Client: Which surface of the target does the binder cover?

Consultant: The target is a HalOD1 output domain-containing protein from an unclassified Halomarina. The binder, an antibody Fv, covers a partly hydrophobic helical face, the neighbouring loops and part of a strand. Every structure and binding outcome here is a computed prediction, with no assay behind it.

Client: The target sequence is: MPSTDDPPDPLPAVYTASYDPGETPPSVALVLAVAEVEGVDPLELNDSLYASVDPECLDGLLRPRFDGTLRLDGHVSFRCCGYHVTVAGDGSITVSSAGCGCPE

The starting antibody is: VH: QVQLVQSGGEVKKPGASVKVSCKASGYDVSSHKVSWVRQAPGQGLEWMGWILKFLDFEKYAQKVQGRVSMTIDTHTSTANMELRSLRSDDTAVYYCAKESYRKGPGGGYERIDVWGQGTTVTVSS VL: DVVMTQSPLSLPVTLGQPASISCRSSQSLSLSPGNTNLSWFQQRPGQSPRRLIYKASNRASGVPDRFSGSGSGTDFTLKISRVEAEDVGVYYCMQDLNLTETFGGGTKVEIK

The predicted pose of the binder on its target:
């Protein structure tokens, strides 16, 4: 009998934001979103946030293609600063609490 | 003390450019968002844009996109806003502001902004 | 473009009485619970603007507790529990969704 160990439902977002991928690099949008959730200046988070994800890799994965089309299926998820963060090529950012009941 | 002191008022003709300077003291001007807001005579506040130098990023209001440039000079600790191709409806008081958070007495962070005194720009023929 | 509409445009008040200012946005500013992209500013006569409230309900540093903000979605309210003479000025709501900022048209508070 197969066991189902499906991951739990995603936690509700603590913060949801949009950015225009044609105007704002995903890495910039990311740090601004997390800083808003933390209620701190972005400088306070920049080093620790980018220790969790490489900004050049993030931008390379999620920036629009050369023809300007968005990467609608693209997203990167990671944990940082006590949050679960998802940045998508469609211009969405979701910050959720890391308290999903799953150890890191 | 954190302080923003703006350049003096200017009178310009239509078609000219103006640069409004905002000298920062008491903090590293590249580390915090600097916003620019203007107010035409008898009118409300209008956001122009903001710059955050350490992210090398500027965001401009749609109404002035293409005519405005915002820069930070770290050597002089000065934020600059240049508005080109001036029109009479650019007559306004222009403000700069540092937008930031600070750790408060209870240990949490709270919003603290610092504003310049304003610079009057008059565009007339 | 997000449109911000304030009411009333002018608000004469009696010293010591409460005042209430409304602000409505053309889009929801509450994309996530507890985090709302809405601020309130005060501009006293002849002075630079000052942020009073951020994230709809949090007071900025040094703002007296007689100022409070409330609301979510598209409807927001700034309240002054007991108006003092120094509260005369123009009050603006402001949205900062999508890294852009839009001020409301302002509400002039004056003592009658």
């Amino acid at each position: 009998m197969p066991s189902t160990d499906d991951p739990p439902d995603p936690l509700p977002a603590v913060y949801t934001a949009s950015y225009d991928p044609g105007e704002t690099p995903p890495s910039v949008a990311l740090v601004l979103a997390v800083a808003e959730v933390e209620g701190v200046d972005p400088l306070e988070l920049n080093d620790s946030l980018y220790a969790s994800v490489d900004p050049e890799c993030l931008d390379g994965l999620l920036r629009p293609r050369f023809d300007g089309t968005l990467r609608l299926d693209g997203h990167v998820s990671f944990r940082c600063c006590g949050y679960h963060v998802t940045v998508a090529g469609d211009g969405s950012i979701t910050v959720s609490s890391a308290g999903c009941g799953c150890p890191e | 003390q954190v302080q923003l002191v703006q350049s003096g008022g200017e009178v310009k003709k239509p078609g000219a450019s103006v640069k409004v300077s905002c000298k920062a003291s008491g903090y590293d001007v590249s580390s915090h968002k600097v916003s620019w807001v203007r107010q035409a005579p008898g009118q409300g506040l209008e956001w122009m844009g903001w710059i955050l130098k350490f992210l090398d990023f500027e965001k401009y209001a749609q109404k002035v996109q293409g005519r405005v440039s915002m820069t930070i000079d770290t050597h002089t600790s000065t934020a600059n806003m240049e508005l080109r191709s001036l029109r009479s409806d650019d007559t306004a008081v222009y403000y700069c502001a540092k937008e930031s958070y600070r750790k408060g007495p209870g240990g949490g962070y709270e919003r603290i902004d610092v504003w310049g005194q304003g610079t009057t720009v008059t565009v007339s023929s | 473009d997000v449109v911000m509409t304030q009411s009333p445009l002018s608000l004469p008040v009696t010293l010591g009485q409460p005042a209430s200012i409304s602000c409505r946005s053309s889009q929801s500013l509450s994309l996530s619970p507890g985090n709302t992209n809405l601020s309130w500013f005060q501009q006293r006569p002849g002075q630079s603007p000052r942020r009073l409230i951020y994230k709809a309900s949090n007071r900025a540093s040094g703002v007296p507790d007689r100022f409070s903000g409330s609301g979510s979605g598209t409807d927001f309210t700034l309240k002054i529990s007991r108006v003092e003479a120094e509260d005369v000025g123009v009050y603006y709501c402001m949205q900062d969704l999508n890294l852009t900022e839009t001020f409301g048209g302002g509400t002039k508070v004056e003592i009658k």

I number each chain sequentially, with H: for heavy, L: for light and no prefix for the target. Each mutant is compared with the baseline, the best design so far.

Take H:His32Tyr with H:Phe57Trp. In CDR-H1, the histidine hydrogen-bonds to Asp41; in CDR-H2, the phenylalanine rests on Thr24, Pro25 and Val28. Which binds more tightly, mutant or baseline?

Consultant: The baseline is predicted to, by a wide margin. The mutant has no reliable placement on the target. Both side chains grow, so crowding is plausible, but neither can be blamed individually.

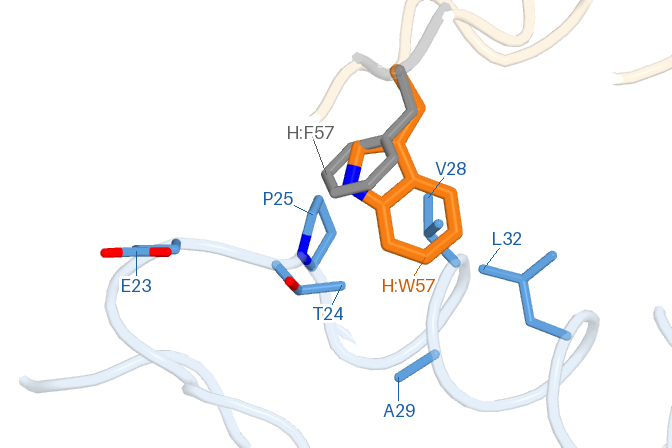
H:Phe57Trp is overlaid on the baseline pose near Thr24, Pro25 and Val28, with the old side chain gray, the new one orange and target residues blue. Throughout, dashed lines are the polar contacts of just the one model drawn; the text goes by what most predictions agree on, which may be fewer bonds.

Client: H:Phe54, in CDR-H2, lies against Pro42, Leu43 and Asn46. How would you characterise H:Phe54Val?

Consultant: As very unfavourable for predicted binding. Valine touches only Leu43, and nearby H:Leu55 trades Leu32 for Val28. A short, branched side chain probably cannot span this patch.

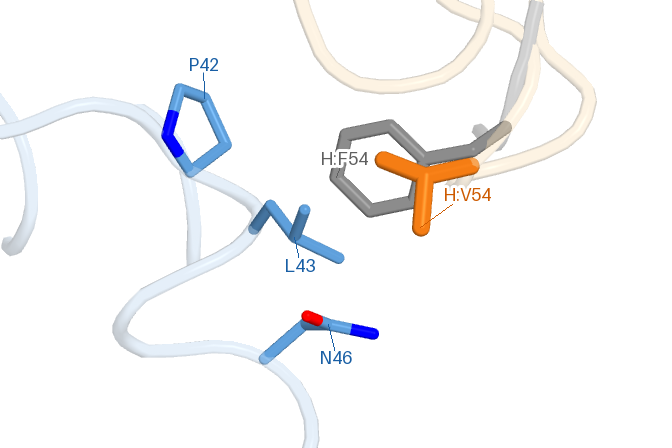
H:Phe54Val is shown with Pro42, Leu43 and Asn46.

Client: Does H:Phe57Tyr with L:Ser32Ala cost us anything? The phenylalanine covers Thr24, Pro25 and Val28, while the CDR-L1 serine touches Tyr15 and hydrogen-bonds to the Val14 backbone.

Consultant: No, predicted binding holds about level, and the baseline stays. Tyrosine hydrogen-bonds to Thr24 and packs against Thr24, Val28 and Leu32, while alanine makes no lasting contact. One hydroxyl's gain may offset the other's loss.

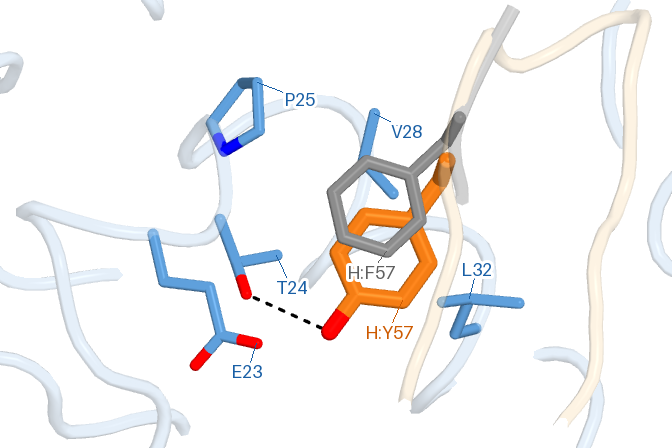
H:Phe57Tyr is shown with Thr24, Pro25, Val28 and Leu32.

Client: What is the net effect of pairing H:Phe57Tyr with L:Leu31Gln instead? That CDR-L1 leucine touches Thr16.

Consultant: A predicted gain, and both mutations enter the baseline. Tyrosine keeps the phenylalanine's packing and adds a hydrogen bond to Thr24; glutamine lies against Tyr15. Polar groups may suit these edges of the site, though the credit belongs to the pair.

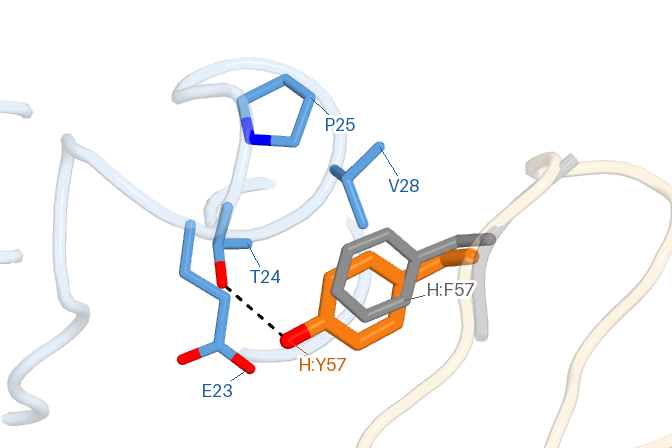
H:Phe57Tyr is shown with Glu23, Thr24, Pro25 and Val28.

Client: H:Ser100, in CDR-H3, only grazes Asp41. What should I expect from H:Ser100Asp?

Consultant: Binding is likely much impaired, and no dependable pose emerges. Placing a carboxylate beside Asp41 probably causes repulsion.

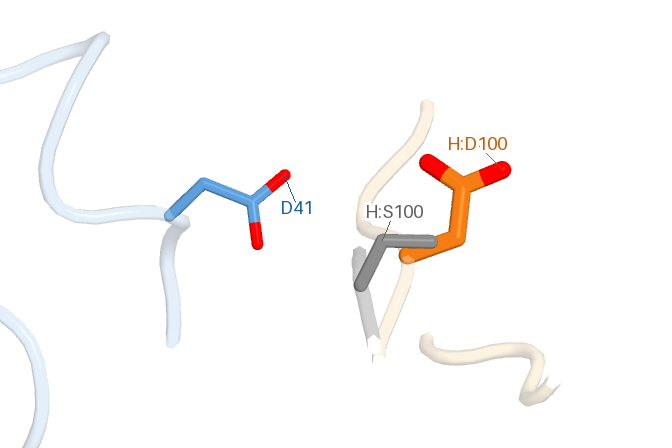
H:Ser100Asp is overlaid on the baseline pose beside Asp41.

Client: What does H:Ser31Ile with H:Tyr57Phe do to the interaction? The CDR-H1 serine just brushes Leu43, and the tyrosine hydrogen-bonds to Thr24.

Consultant: The pair is predicted to loosen it. Isoleucine packs against Leu43 and L:Gln31 gains a hydrogen bond to Thr16, but phenylalanine, while keeping the ring contacts, cannot hydrogen-bond to Thr24. Either that loss or the extra bulk at H:31 could be responsible.

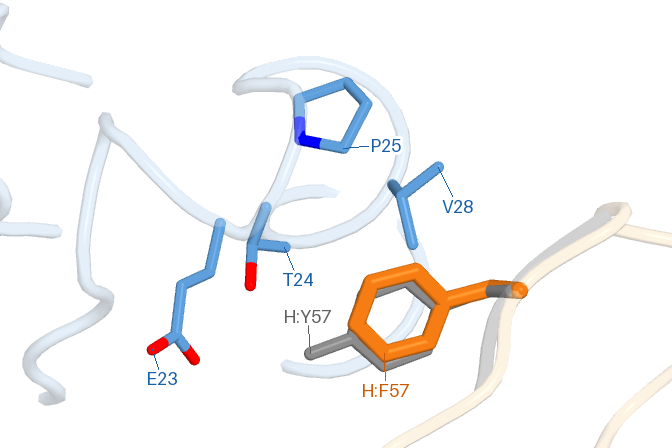
H:Tyr57Phe is shown with Glu23, Thr24, Pro25 and Val28.

Client: Consider H:Lys59Arg with H:Tyr101Asn. The CDR-H2 lysine forms a salt bridge with Glu23. The CDR-H3 tyrosine lies along Gly39, Val40 and Asp41, with a backbone hydrogen bond to Asp41. Does mutant or baseline bind more tightly?

Consultant: The baseline, in the predictions. Arginine keeps the salt bridge and adds a hydrogen bond to Thr24. Asparagine keeps the backbone bond but no longer packs against Asp41. Losing the broad ring may be the cost, although the two mutations are not separated.

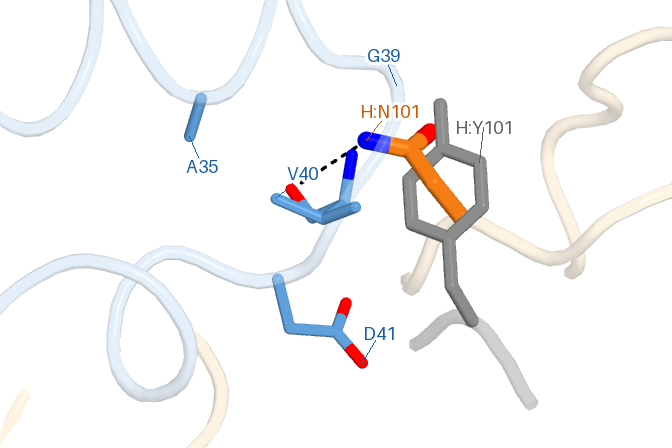
H:Tyr101Asn is shown with Gly39, Val40 and Asp41.

Client: Back to H:Phe54, on Pro42, Leu43 and Asn46. How would you describe the effect of H:Phe54Gln?

Consultant: Predicted binding suffers badly. Glutamine, like valine, contacts only Leu43. It is longer, but its polar amide is probably a poor cover for proline and leucine.

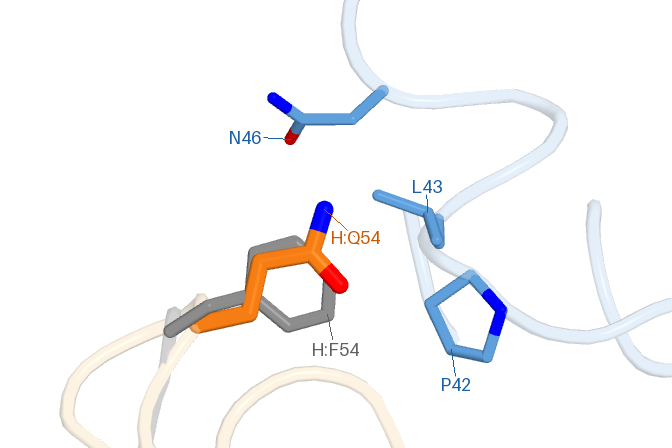
H:Phe54Gln is shown with Pro42, Leu43 and Asn46.

Client: Is there a cost to H:Phe54Met at that same patch?

Consultant: No, modelled binding is about the same, and phenylalanine stays. Methionine gives up Asn46 but reaches both Pro42 and Leu43. Together, these mutants suggest that the position needs hydrophobic reach rather than a ring as such.

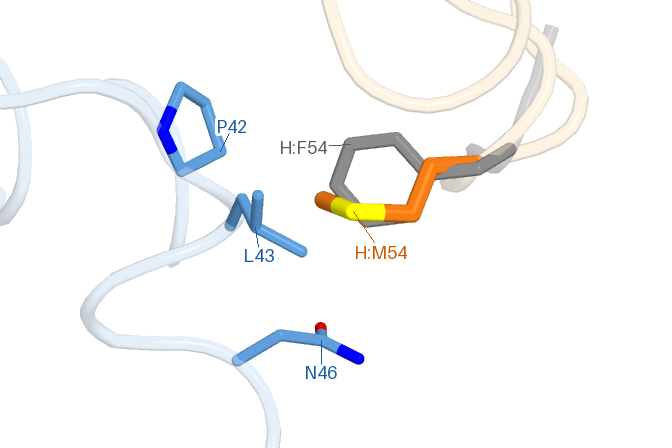
H:Phe54Met is shown with Pro42, Leu43 and Asn46.

Client: H:His32 packs against Asp41 and hydrogen-bonds to it. What is the net result of H:His32Ser?

Consultant: A gain in predicted binding, so it joins the baseline. Serine still touches Asp41, and the pose shifts. Neighbouring H:Ser31 now hydrogen-bonds to Asp41 and, backbone to backbone, to Leu43. H:Leu52 leaves Pro42, and H:Leu55 leaves Val31 and Leu32. The smaller residue seems to let CDR-H1 settle closer, outweighing the lost packing.

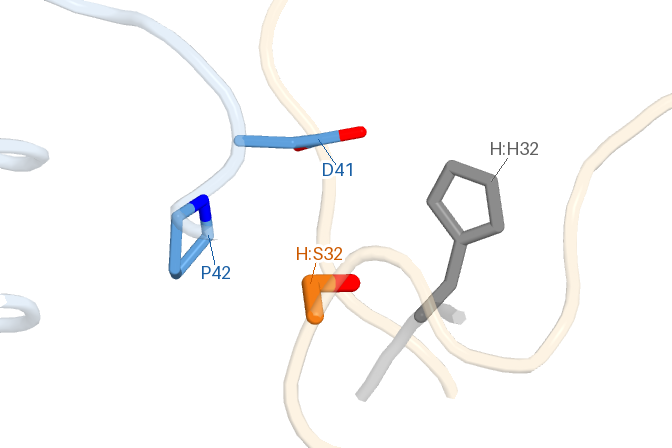
H:His32Ser is shown with Asp41 and Pro42.

Client: L:Leu99, in CDR-L3, contacts Ala29 and Leu32. What is the outlook for L:Leu99Phe?

Consultant: Binding is likely comparable, so leucine remains. The ring also reaches Thr24, L:Lys55 gains a salt bridge with Glu36, and H:Lys59 bonds to the Glu23 backbone. However, H:Tyr57 loses Thr24 and H:Leu52 loses Leu32, so the gains and losses may cancel.

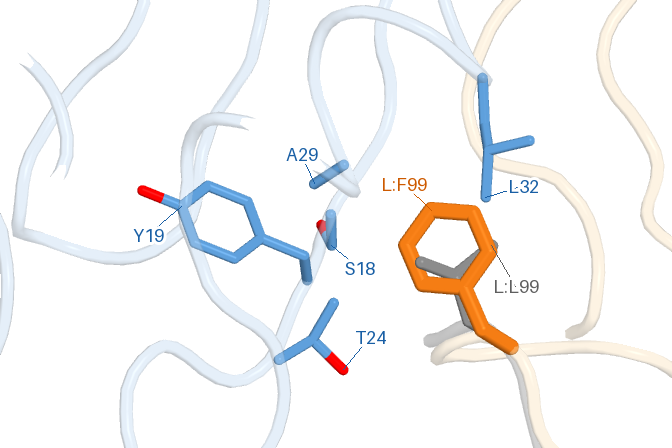
L:Leu99Phe is shown with Thr24, Ala29 and Leu32.

Client: And what does L:Leu99Tyr do, replacing the same leucine on Ala29 and Leu32?

Consultant: Nothing notable; the predicted interaction holds and the baseline is unchanged. Tyrosine makes much the same trades as phenylalanine and adds a hydrogen bond to the Ala29 backbone. An extra hydrogen bond need not help, perhaps because the hydroxyl must shed water to form it.

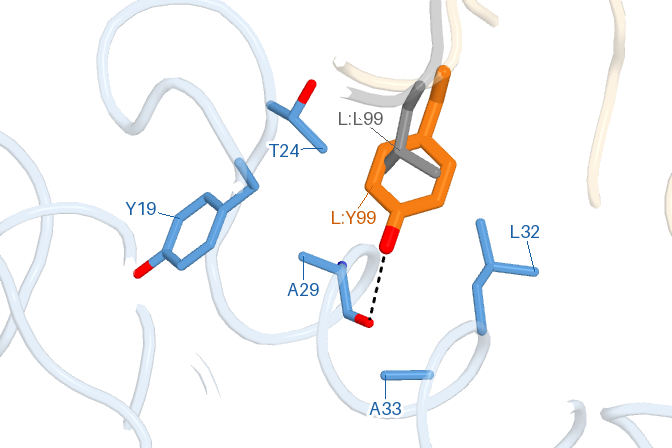
L:Leu99Tyr is shown with Thr24, Ala29 and Leu32.

Client: Take H:Leu55Met with H:Tyr57Leu. The leucine touches Val28. The tyrosine covers Thr24, Pro25 and Val28, hydrogen-bonding to Thr24 and the Glu23 backbone. Which is tighter, mutant or baseline?

Consultant: The baseline is predicted to be far tighter, and the mutant finds no convincing pose. Leucine offers neither the flat ring nor the hydroxyl of tyrosine, a plausible cause, but methionine may contribute too.

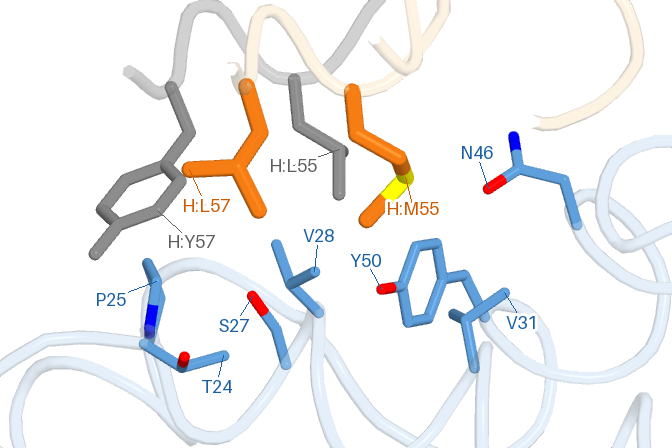
H:Tyr57Leu and H:Leu55Met are overlaid on the baseline pose near Thr24, Pro25, Val28 and Val31.

Client: H:Glu110, in CDR-H3, has no persistent contact with the target. How would you characterise H:Glu110Lys?

Consultant: As favourable: predicted binding improves, and the mutation is carried forward. Lysine forms a salt bridge with Asp9 and packs against Asp6 and Pro8. Salt bridges also appear from H:Arg102 to Asp5 and from H:Lys98 to Asp41. In exchange, H:Tyr101 loses hydrogen bonds to Glu36 and Asp41, L:Asn35 loses its bond to Tyr15, and H:Glu99 comes near the like-charged Glu36. The charge reversal probably makes the loop a better partner for the target's acidic N-terminal stretch.

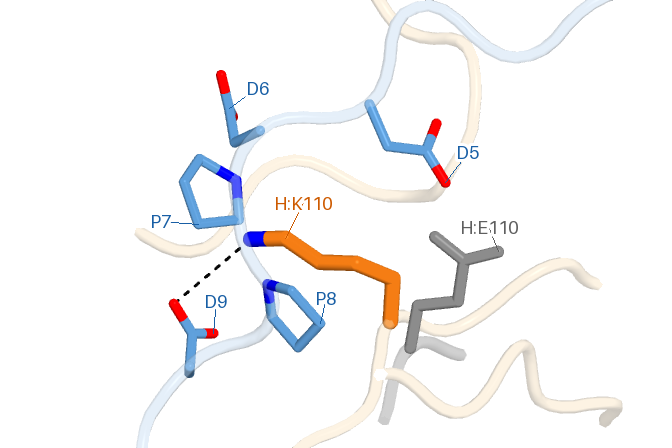
H:Glu110Lys is shown with Asp5, Asp6, Pro8 and Asp9, with the previous binder overlaid on the mutant's pose.

Client: Does H:Ser31Leu cost anything? The serine touches Asp41 and Leu43, hydrogen-bonding to Asp41 and, through the backbone, to Leu43.

Consultant: Yes, much of the predicted binding is lost. Leucine keeps the packing and the backbone bond but cannot hydrogen-bond to Asp41 through its side chain. The H:Lys98 salt bridge to Asp41 also disappears, as does the bond from H:Lys103 to the Glu38 backbone. Stripping Asp41 of polar partners probably outweighs the new packing elsewhere.

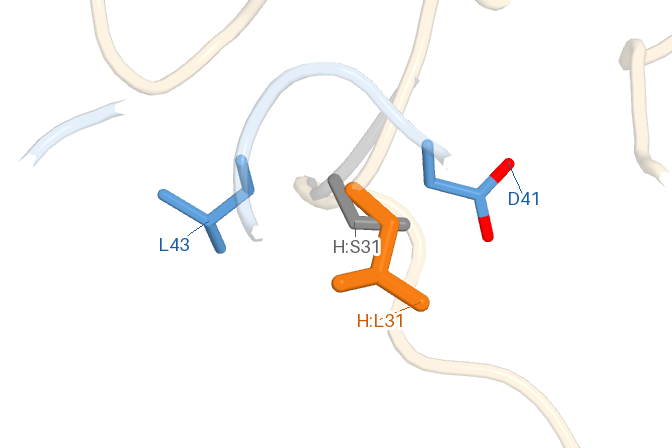
H:Ser31Leu is shown with Asp41 and Leu43.

Client: L:Ser30, in CDR-L1, makes no regular contact with the target. What is the net effect of L:Ser30Thr?

Consultant: Essentially none is predicted, and serine stays. Threonine does not engage the target either, so its extra methyl presumably has nothing to pack against.

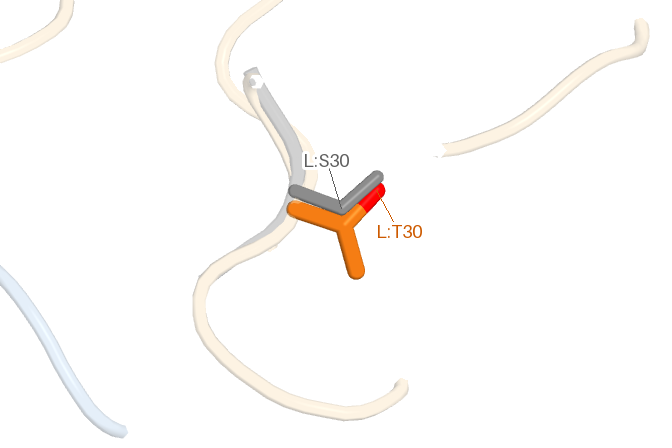
L:Ser30Thr is shown, with no target residue near enough to be drawn.

Client: H:Lys33, in CDR-H1, rests on Leu32. What outcome do you expect for H:Lys33Pro?

Consultant: Binding is likely impaired. Proline touches Pro42 instead, H:Ser31 no longer packs against Asp41, and H:Lys59 loses its hydrogen bond to Thr24. Proline may distort the loop, and it also removes a positive charge facing an acidic target.

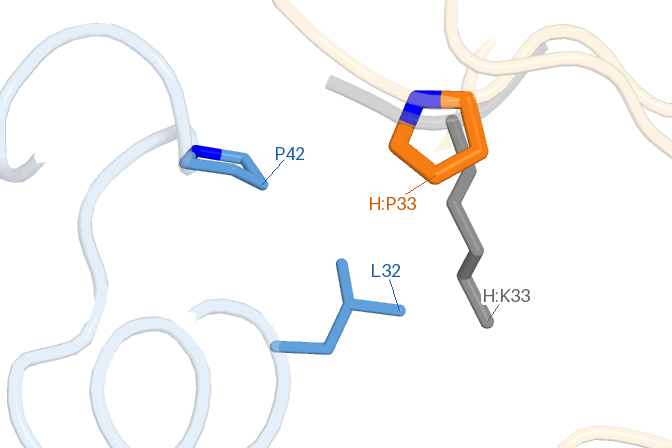
H:Lys33Pro is shown with Leu32 and Pro42.

Client: Which design comes out best overall?

Consultant: The one carrying H:His32Ser, H:Phe57Tyr, H:Glu110Lys and L:Leu31Gln. It is predicted to bind far better than the start, with a confidently modelled interface.

Its sequence is: VH: QVQLVQSGGEVKKPGASVKVSCKASGYDVSSSKVSWVRQAPGQGLEWMGWILKFLDYEKYAQKVQGRVSMTIDTHTSTANMELRSLRSDDTAVYYCAKESYRKGPGGGYKRIDVWGQGTTVTVSS VL: DVVMTQSPLSLPVTLGQPASISCRSSQSLSQSPGNTNLSWFQQRPGQSPRRLIYKASNRASGVPDRFSGSGSGTDFTLKISRVEAEDVGVYYCMQDLNLTETFGGGTKVEIK

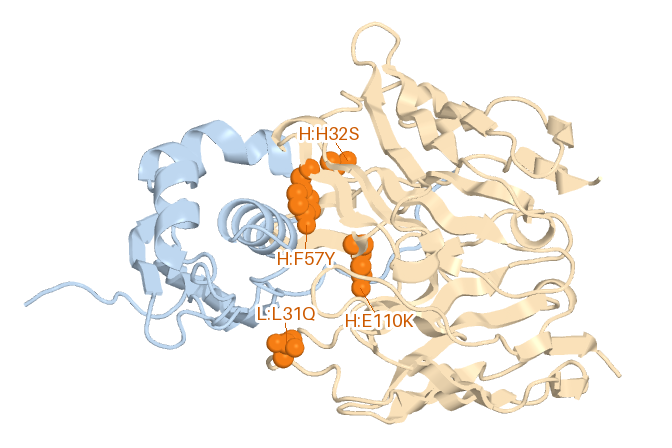
The final complex is shown with the target pale blue, the binder pale orange and the side chains that differ from the start as orange spheres.

Client: So what does this target want from a binder?

Consultant: The predictions favor hydrophobic cover for the helices, surrounded by polar and positive groups. H:54 needs a long nonpolar side chain, phenylalanine or methionine, across Pro42 and Leu43. Tyrosine suits H:57, over Thr24, Pro25 and Val28, though its evidence comes from paired mutations. L:99 accepts leucine or an aromatic ring against Ala29 and Leu32.

Around Asp41, the predictions favor small serines at H:31 and H:32, with H:Lys98 supplying a countercharge. H:Lys110 and H:Arg102 meet the acidic N-terminal stretch, H:Lys59 meets Glu23, and L:Lys55 meets Glu36. L:Gln31 hydrogen-bonds to Ser18 in the final model.

They argue against negative charge at H:100 or H:110, a bulky nonpolar residue at H:31, proline at H:33, and short or polar side chains at H:54. More tentatively, they favor keeping the tyrosine rings at H:57 and H:101.